# Mutating a minibinder against a putative guanylate kinase

Target, a putative guanylate kinase: MIYCLIGQSASGKSTIERNLEEMGFPRIISYTTRPLRKGETNGVDYHFIDCQTFHELKNKGFFAETAQYRDWWYGLSLDGLDYRDNIYIVVVTVHGYKELLRIVGKENVKAIHIKVDARERMKRQLKRGDEVDEIIRRFYTDRSDFADVEEISDYIVVNEEIDSAIKDVIRIISSKAK

Starting binder: KKMTEKEREELLKKLKEAFKEVQKLLIEKGLDDLDDIDEEEWEKHMKKFNELLDKFPDDPDAKIKSEIYRDLRN

Predicted starting complex, target first:
Amino acid sequence: MIYCLIGQSASGKSTIERNLEEMGFPRIISYTTRPLRKGETNGVDYHFIDCQTFHELKNKGFFAETAQYRDWWYGLSLDGLDYRDNIYIVVVTVHGYKELLRIVGKENVKAIHIKVDARERMKRQLKRGDEVDEIIRRFYTDRSDFADVEEISDYIVVNEEIDSAIKDVIRIISSKAK
Amino acid sequence: KKMTEKEREELLKKLKEAFKEVQKLLIEKGLDDLDDIDEEEWEKHMKKFNELLDKFPDDPDAKIKSEIYRDLRN
């Protein structure tokens, strides 16, 4: 089973993903053509590859989902993953979840919406020093990108407190574990 | 209908002005305790902000730009 964590900016989805990985739930590591940043490790944060290699893999049908951000490509692969018999965690966009759903079917992928109120998200963005223009842009774009999120999601986890949200996600994932 | 560049700039200016009132509420009351925020003032300024957002047309360039700025791992 693939559990997709989806949520708006500052929802805490990456913190939840990290905690699940530390508990032994394997994370699907995406591919990117973006240069490695300080503190990142190849094969941990991403599989960092060049643009030529990315497009060769894409042409062979290696990626289940691809996206472009700035001048960089991102790809998600299910190659070598026994997702029918094992649990995998991945942070994706709403679009990325819909692509996975189309490829592997409802029986093999579930969406967990990490929900946080706009006031709390704005507080978190301001506390971390996000620029006002970027906060407004994210608020505008999230209205469109997440318009159907409650309709398409299999589970909703309200993140008012991070430790409780982590426990709720674990309960969802563990109800399917054998 | 496509919005003119002048109309877009004027709307963005109004949008930023409306957000400044929301930001004042969050900052002046302290970012550590949002429970002390005046709920009536919050709803008033958020309503104005959302009404301005509703006037912003679905712009194909804005949608493309949104996807470009999206970070899968942020």

Every structure and binding outcome here is a computational prediction, not a measurement.

## Design 1

Is L12F with L72F a gain-of-affinity combination?

Prediction: Yes, affinity improves greatly. Neither leucine holds a steady contact. In a shifted pose, F12 on binder helix 1 lies against target D133, I136 and R137, while F72 in the binder's tail meets target V92 and T93. The larger rings plausibly reach surfaces that leucine misses. This design becomes the reference, the best so far.

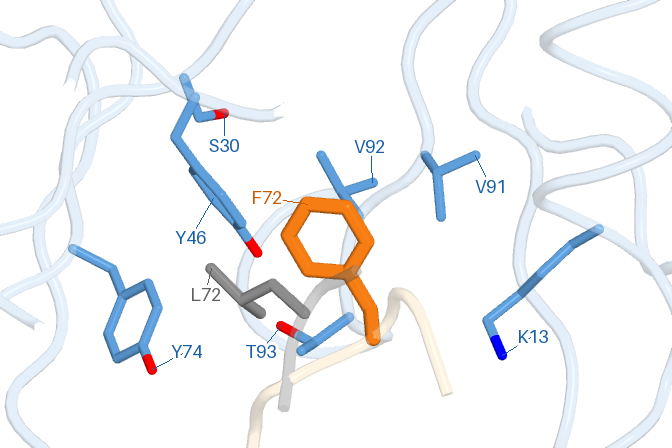
L72F near target V92 and T93, with the old side chain gray, the new one orange and target residues blue. The close-ups each come from a single predicted structure, whose polar contacts are dashed; the text goes by what most predictions agree on, which may be fewer bonds.

## Design 2

Is the D36E, R70F variant affinity-enhancing, affinity-reducing or neutral?

Prediction: Neutral. Binder loop position 36 stays free with either acid. In the tail, R70 only grazes target T93, whereas F70 rests against target Y69 and Y74. This aromatic contact brings no clear gain, and the reference stays.

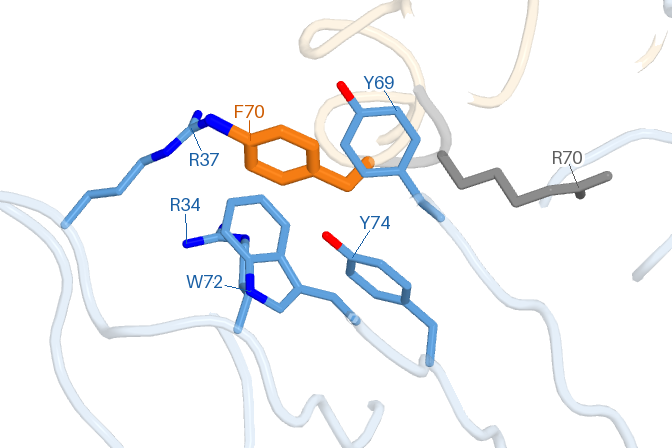
R70F with target Y69, W72 and Y74.

## Design 3

Where does D38P with I64L belong: stronger binder, weaker binder or no change?

Prediction: Weaker binder. Binder loop position 38 makes no steady contact either way. On helix 3, I64 sits against target R137 and Y140, and L64 loses both. Leucine's different branching may fit less well, or proline may constrain the loop. Neither mutation is kept.

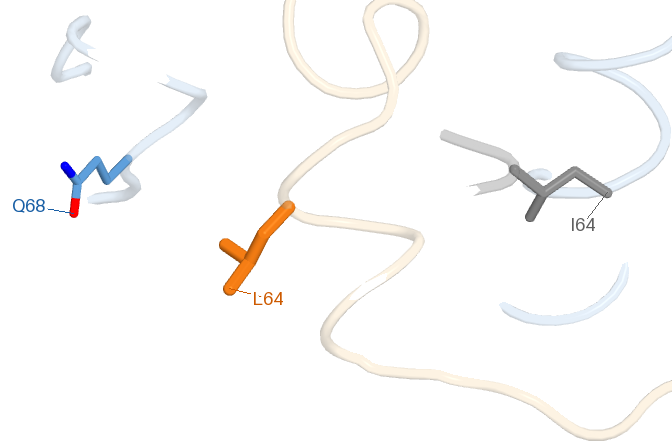
I64L with target Q68.

## Design 4

How would binding shift if the binder took on M46D, D54N, E67D and N74Q?

Prediction: It would likely weaken sharply. The variant has no reliable pose and is dropped. In the reference, helix 2 sets M46 against target M122 and pairs D54 with target R143. Binder E67 hydrogen-bonds to target Y69 and E134, while terminal N74 makes only glancing contacts. Putting charge into a hydrophobic contact and removing a salt bridge are both plausible costs.

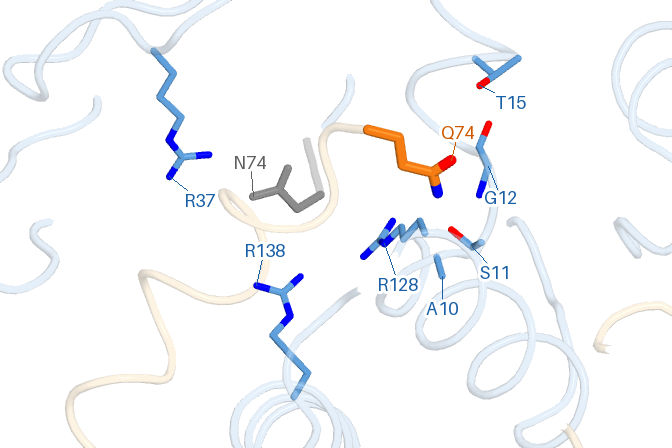
N74Q overlaid near target A10, R128 and R138.

## Design 5

Are N50R and R73K together favourable or unfavourable for binding?

Prediction: Unfavourable. Position 50 on binder helix 2 only brushes the target either way. In the tail, R73 forms a salt bridge with target E17 and hydrogen bonds with target S14 and D45, but K73 merely grazes target Y46. Positive charge alone may not replace arginine's broad hydrogen-bonding group. The reference stands.

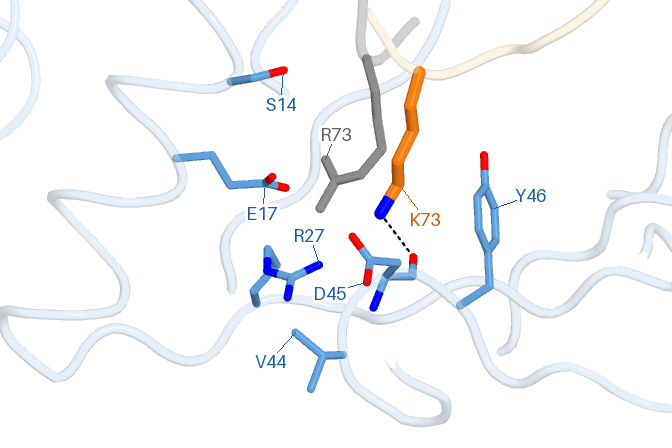
R73K with target S14, E17, D45 and Y46.

## Design 6

Does combining E39K, W42F and F72L raise, lower or preserve binding?

Prediction: It lowers binding greatly. On binder helix 2, E39's salt bridge with target R119 gives way to a pairing of positive charges, a likely penalty. F42 keeps tryptophan's contact with R119 and adds target M122. L72 loses target V92 and T93, and the pose shifts. The set is discarded.

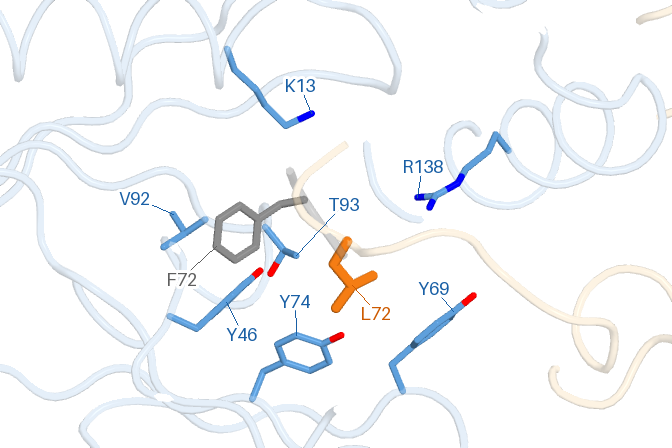
F72L with target Y69, V92, T93 and R138.

## Design 7

Do F19V, E39D and K65R together bring a gain of affinity?

Prediction: Yes, affinity improves. On binder helix 3, K65 hardly reaches the target, but R65 contacts target T141 and forms a salt bridge with D145, a plausible source of the gain. D39 preserves the bridge to target R119. On helix 1, the smaller V19 keeps target V132 and I136 but gives up M122, L126 and I135. The pose shifts, and this becomes the reference.

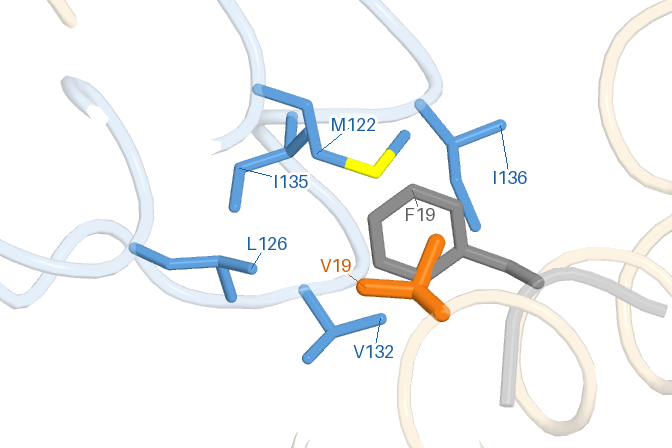
F19V with target M122, L126, V132, I135 and I136.

## Design 8

How does the D35S, I64L, R70F variant classify: affinity-enhancing, affinity-reducing or neutral?

Prediction: Affinity-reducing. Binder loop residue D35 bridges to target K123 and K127, and serine loses both. Binder R70, which in this reference pairs with target D130, loses that bridge as phenylalanine but still contacts target E134. L64 retains target R137 and Y140 this time. The lost charge pairs may add up, though no single cause is isolated. The reference holds.

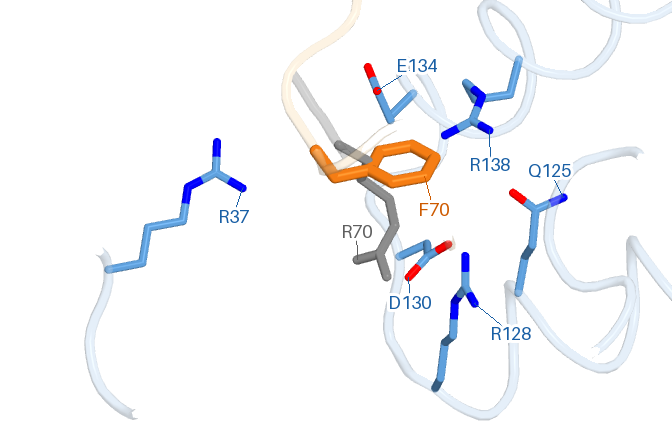
R70F with target R128, D130 and E134.

## Design 9

Do F12L, W42D, I68Y and Y69H give a stronger binder, a weaker binder or no change?

Prediction: A much weaker binder. L12 loses the ring's contacts with target D133, I136 and R137. In the binder's tail, Y68 gives up isoleucine's place against target R137, R138 and T141, and H69 trades hydrogen bonds with target R37 and E134 for contact with target Y69 and Y74. Binder D42 gains salt bridges to target R119 and K123, apparently too little compensation in this shifted pose. Nothing is carried forward.

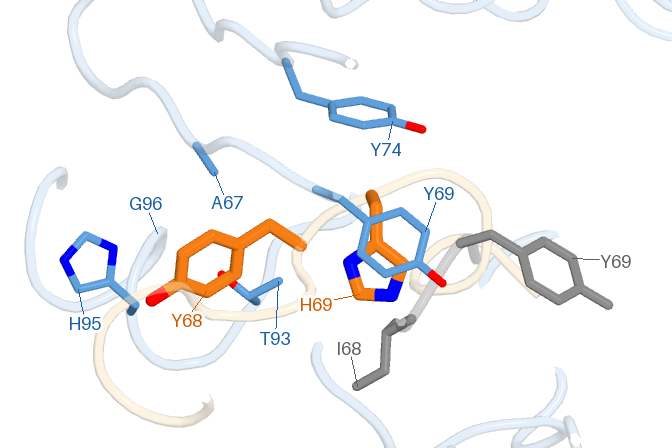
I68Y and Y69H with target A67, Y69, Y74 and T93.

## Design 10

What would happen to binding with V22I and D35S?

Prediction: It would probably not shift. On binder helix 1, V22 only skims target L126, while the larger I22 reaches target M122. S35 again loses the bridges to target K123 and K127, but binder D32 picks up K127. These new contacts may offset the loss, or D35 may matter little. The reference is unchanged.

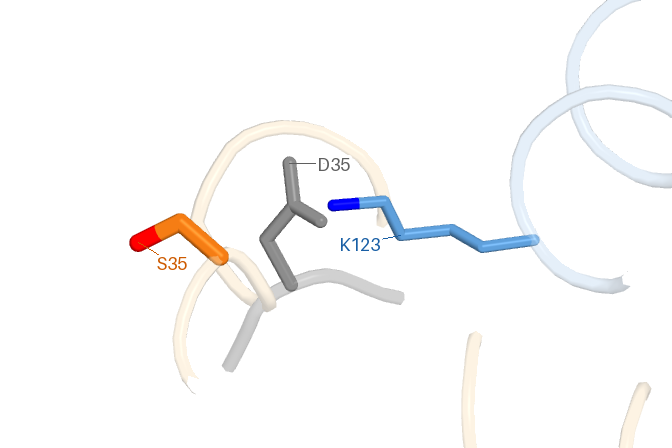
D35S with target K123.

## Design 11

Is K13Q with K20D favourable or unfavourable for binding?

Prediction: Neither; it looks neutral. On binder helix 1, position 13 has no steady partner and position 20 only brushes target V132, before and after. Such peripheral sites seem to tolerate charge changes. The reference stays.

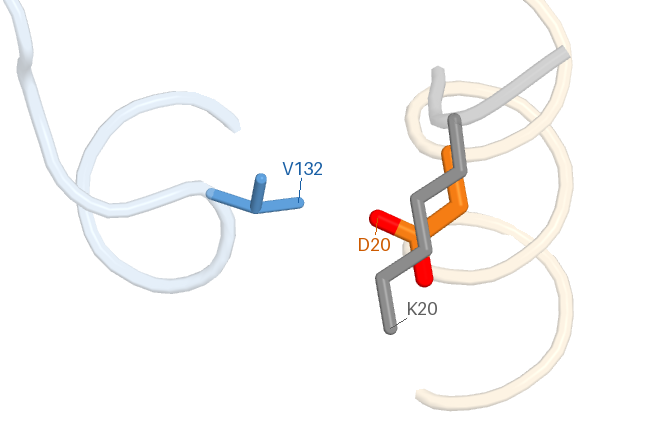
K20D with target V132.

## Design 12

Do F56Q, E67S, Y69R and R73S raise, lower or preserve binding?

Prediction: They lower it greatly. No dependable pose emerges, and the set is dropped. In the reference, binder F56 leans on target Y140, binder E67 on target R137, and binder Y69 on target R70 and E134. Binder R73 engages target S14, Y46 and V91. Replacing these side chains together probably removes too much support.

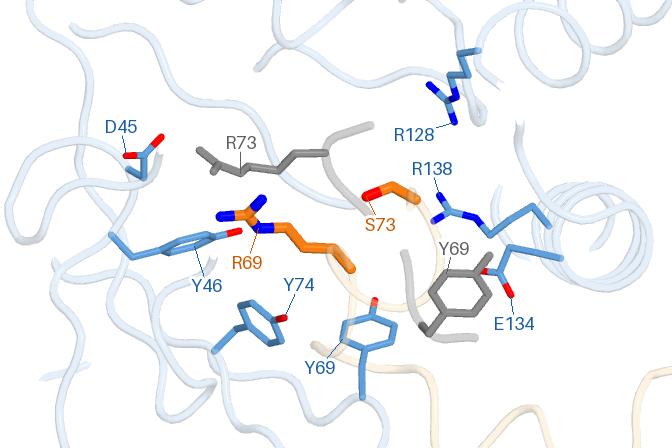
Y69R and R73S overlaid near target Y46, Y69 and E134.

## Design 13

Is K29Q, D39E, P60E and R70F a gain-of-affinity combination?

Prediction: Yes, affinity improves. Binder positions 29 and 60, on helices 1 and 3, remain without steady contacts, and E39 keeps the bridge to target R119. F70 loses arginine's bridge to target D130 and its proximity to the like-charged R128, touching the target only lightly. Elsewhere, binder V22 gains target M122 and binder D61 gains target Y140. The contacts do not clearly explain the gain, and R70F also appears in neutral and weaker variants. This becomes the reference.

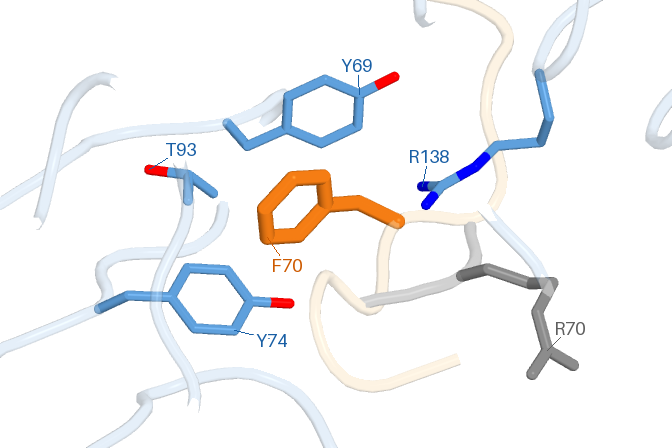
R70F with target Y69, Y74, T93 and R138.

## Design 14

Is the F12L, V19F, F72L variant affinity-enhancing, affinity-reducing or neutral?

Prediction: Neutral. All three positions return to their starting residues. L12 loses target I136 and R137, and L72 loses target V91, V92 and T93 while still hydrogen-bonding to target K13. Binder F19, however, spreads across target M122, L126, V132, I135 and I136. Its broader coverage may compensate, so the rings at 12 and 72 are not indispensable in this setting. The reference stands.

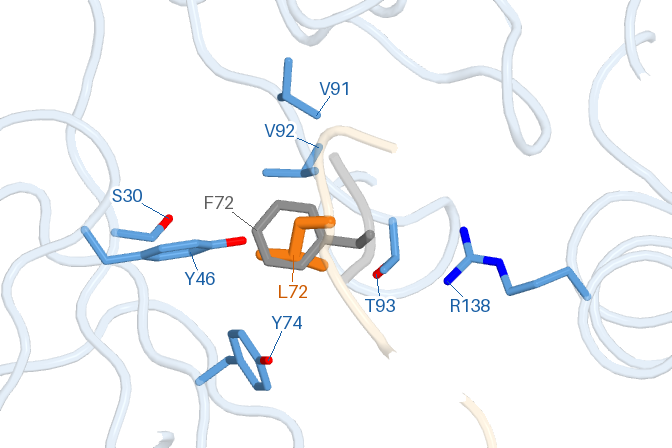
F72L with target Y46, V91, V92 and T93.

## Design 15

Which bin suits V19T with E39Q: stronger binder, weaker binder or no change?

Prediction: Weaker binder, by a wide margin. T19 keeps target V132 but loses L126, bringing a hydroxyl to a hydrophobic patch. Uncharged Q39 loses the salt bridge and scarcely meets target R119. Both mutations roughly preserve shape, which suggests that chemistry matters at one or both sites. Neither is kept.

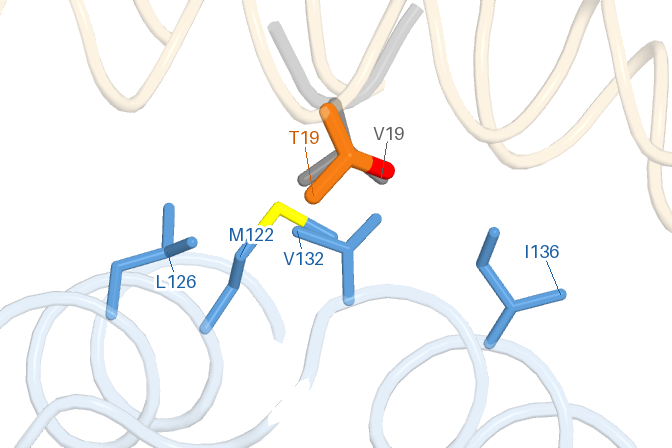
V19T with target M122, L126, V132 and I136.

## Design 16

How would binding shift if the binder took on F12Y, E39D, S66E and E67Y?

Prediction: It would likely weaken sharply. Y12 gains a hydrogen bond to target D133 but loses R137, and D39 still pairs with target R119. On binder helix 3, E66 loses serine's hydrogen bond involving target R70, and Y67 loses glutamate's salt bridge to target R137. These helix 3 losses are plausible causes. The reference holds.

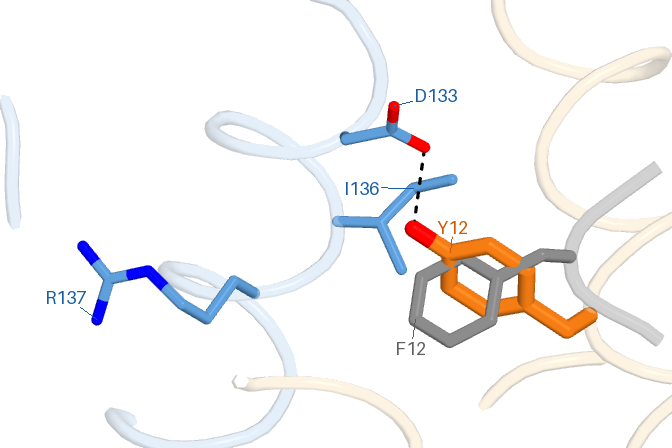
F12Y with target D133, I136 and R137.

## Design 17

Are R65F, S66E, D71W and F72I favourable or unfavourable for binding?

Prediction: Strongly unfavourable. The variant has no trustworthy pose and is set aside. In the reference, binder R65 pairs with target D145 and binder D71 with target R34, salt bridges that aromatic replacements cannot form. Binder S66 hydrogen-bonds to target R70, and binder F72 covers target V91, V92 and T93. The individual costs cannot be separated.

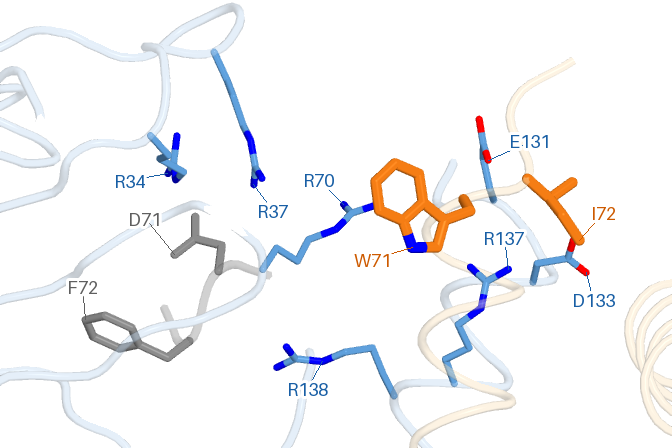
D71W and F72I overlaid near target R34, R37 and R138.

## Design 18

Does L34E with P57S raise, lower or preserve binding?

Prediction: It raises binding. In the loop after binder helix 1, L34 has no steady partner, whereas E34 forms salt bridges with target R119 and K123. These plausibly outweigh repulsion from target E120. Binder position 57 only grazes target Y140 either way. Both mutations are carried forward.

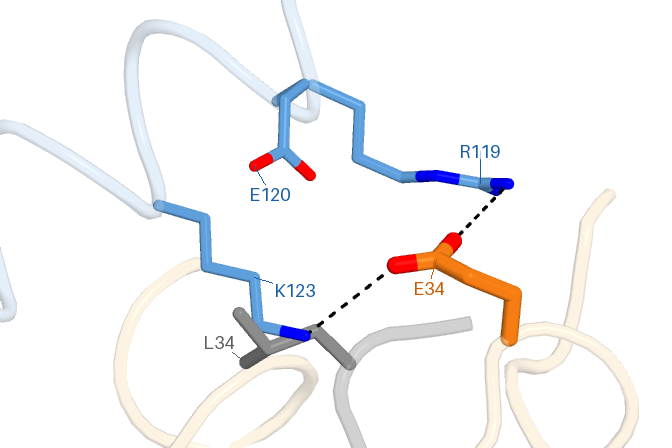
L34E with target R119, E120 and K123.

## The resulting binder

Design 18 is the best overall and is predicted to bind far better than the start. It carries L12F, F19V, K29Q, L34E, P57S, P60E, K65R, R70F and L72F.

Final binder: KKMTEKEREELFKKLKEAVKEVQKLLIEQGLDDEDDIDEEEWEKHMKKFNELLDKFSDDEDAKIRSEIYFDFRN

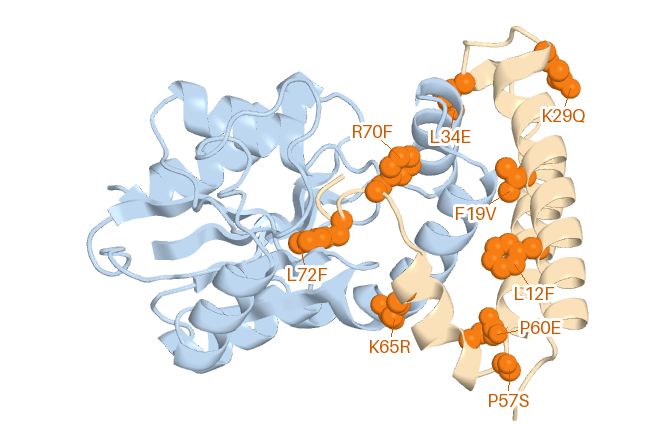
The final complex, with the target pale blue, the binder pale orange and side chains that differ from the start as orange spheres.

## What this target wants

The predictions favor hydrophobic coverage of target M122, L126, V132, I136, F139 and Y140. Binder F12, L15, V19, V22, M46, F49, L53, F56 and I64 supply much of it. Position 19 accepts valine or phenylalanine, depending on the other residues present.

Around that patch, they favor complementary charges: binder acids at 34 and 39 facing target R119 and K123, D54 facing target R143, and R65 facing target D145. In the tail, they favor I68 against target R138 and T141, D71 paired with target R34, F72 near target T93, and R73 reaching target S14 and E17.

The modelled results argue against removing the negative charge at binder position 39, putting polar residues at 19 or 46, swapping I64 for leucine, replacing R73, or changing several helix 3 and tail contacts at once. Because every design combines mutations, these single-position preferences remain inferences.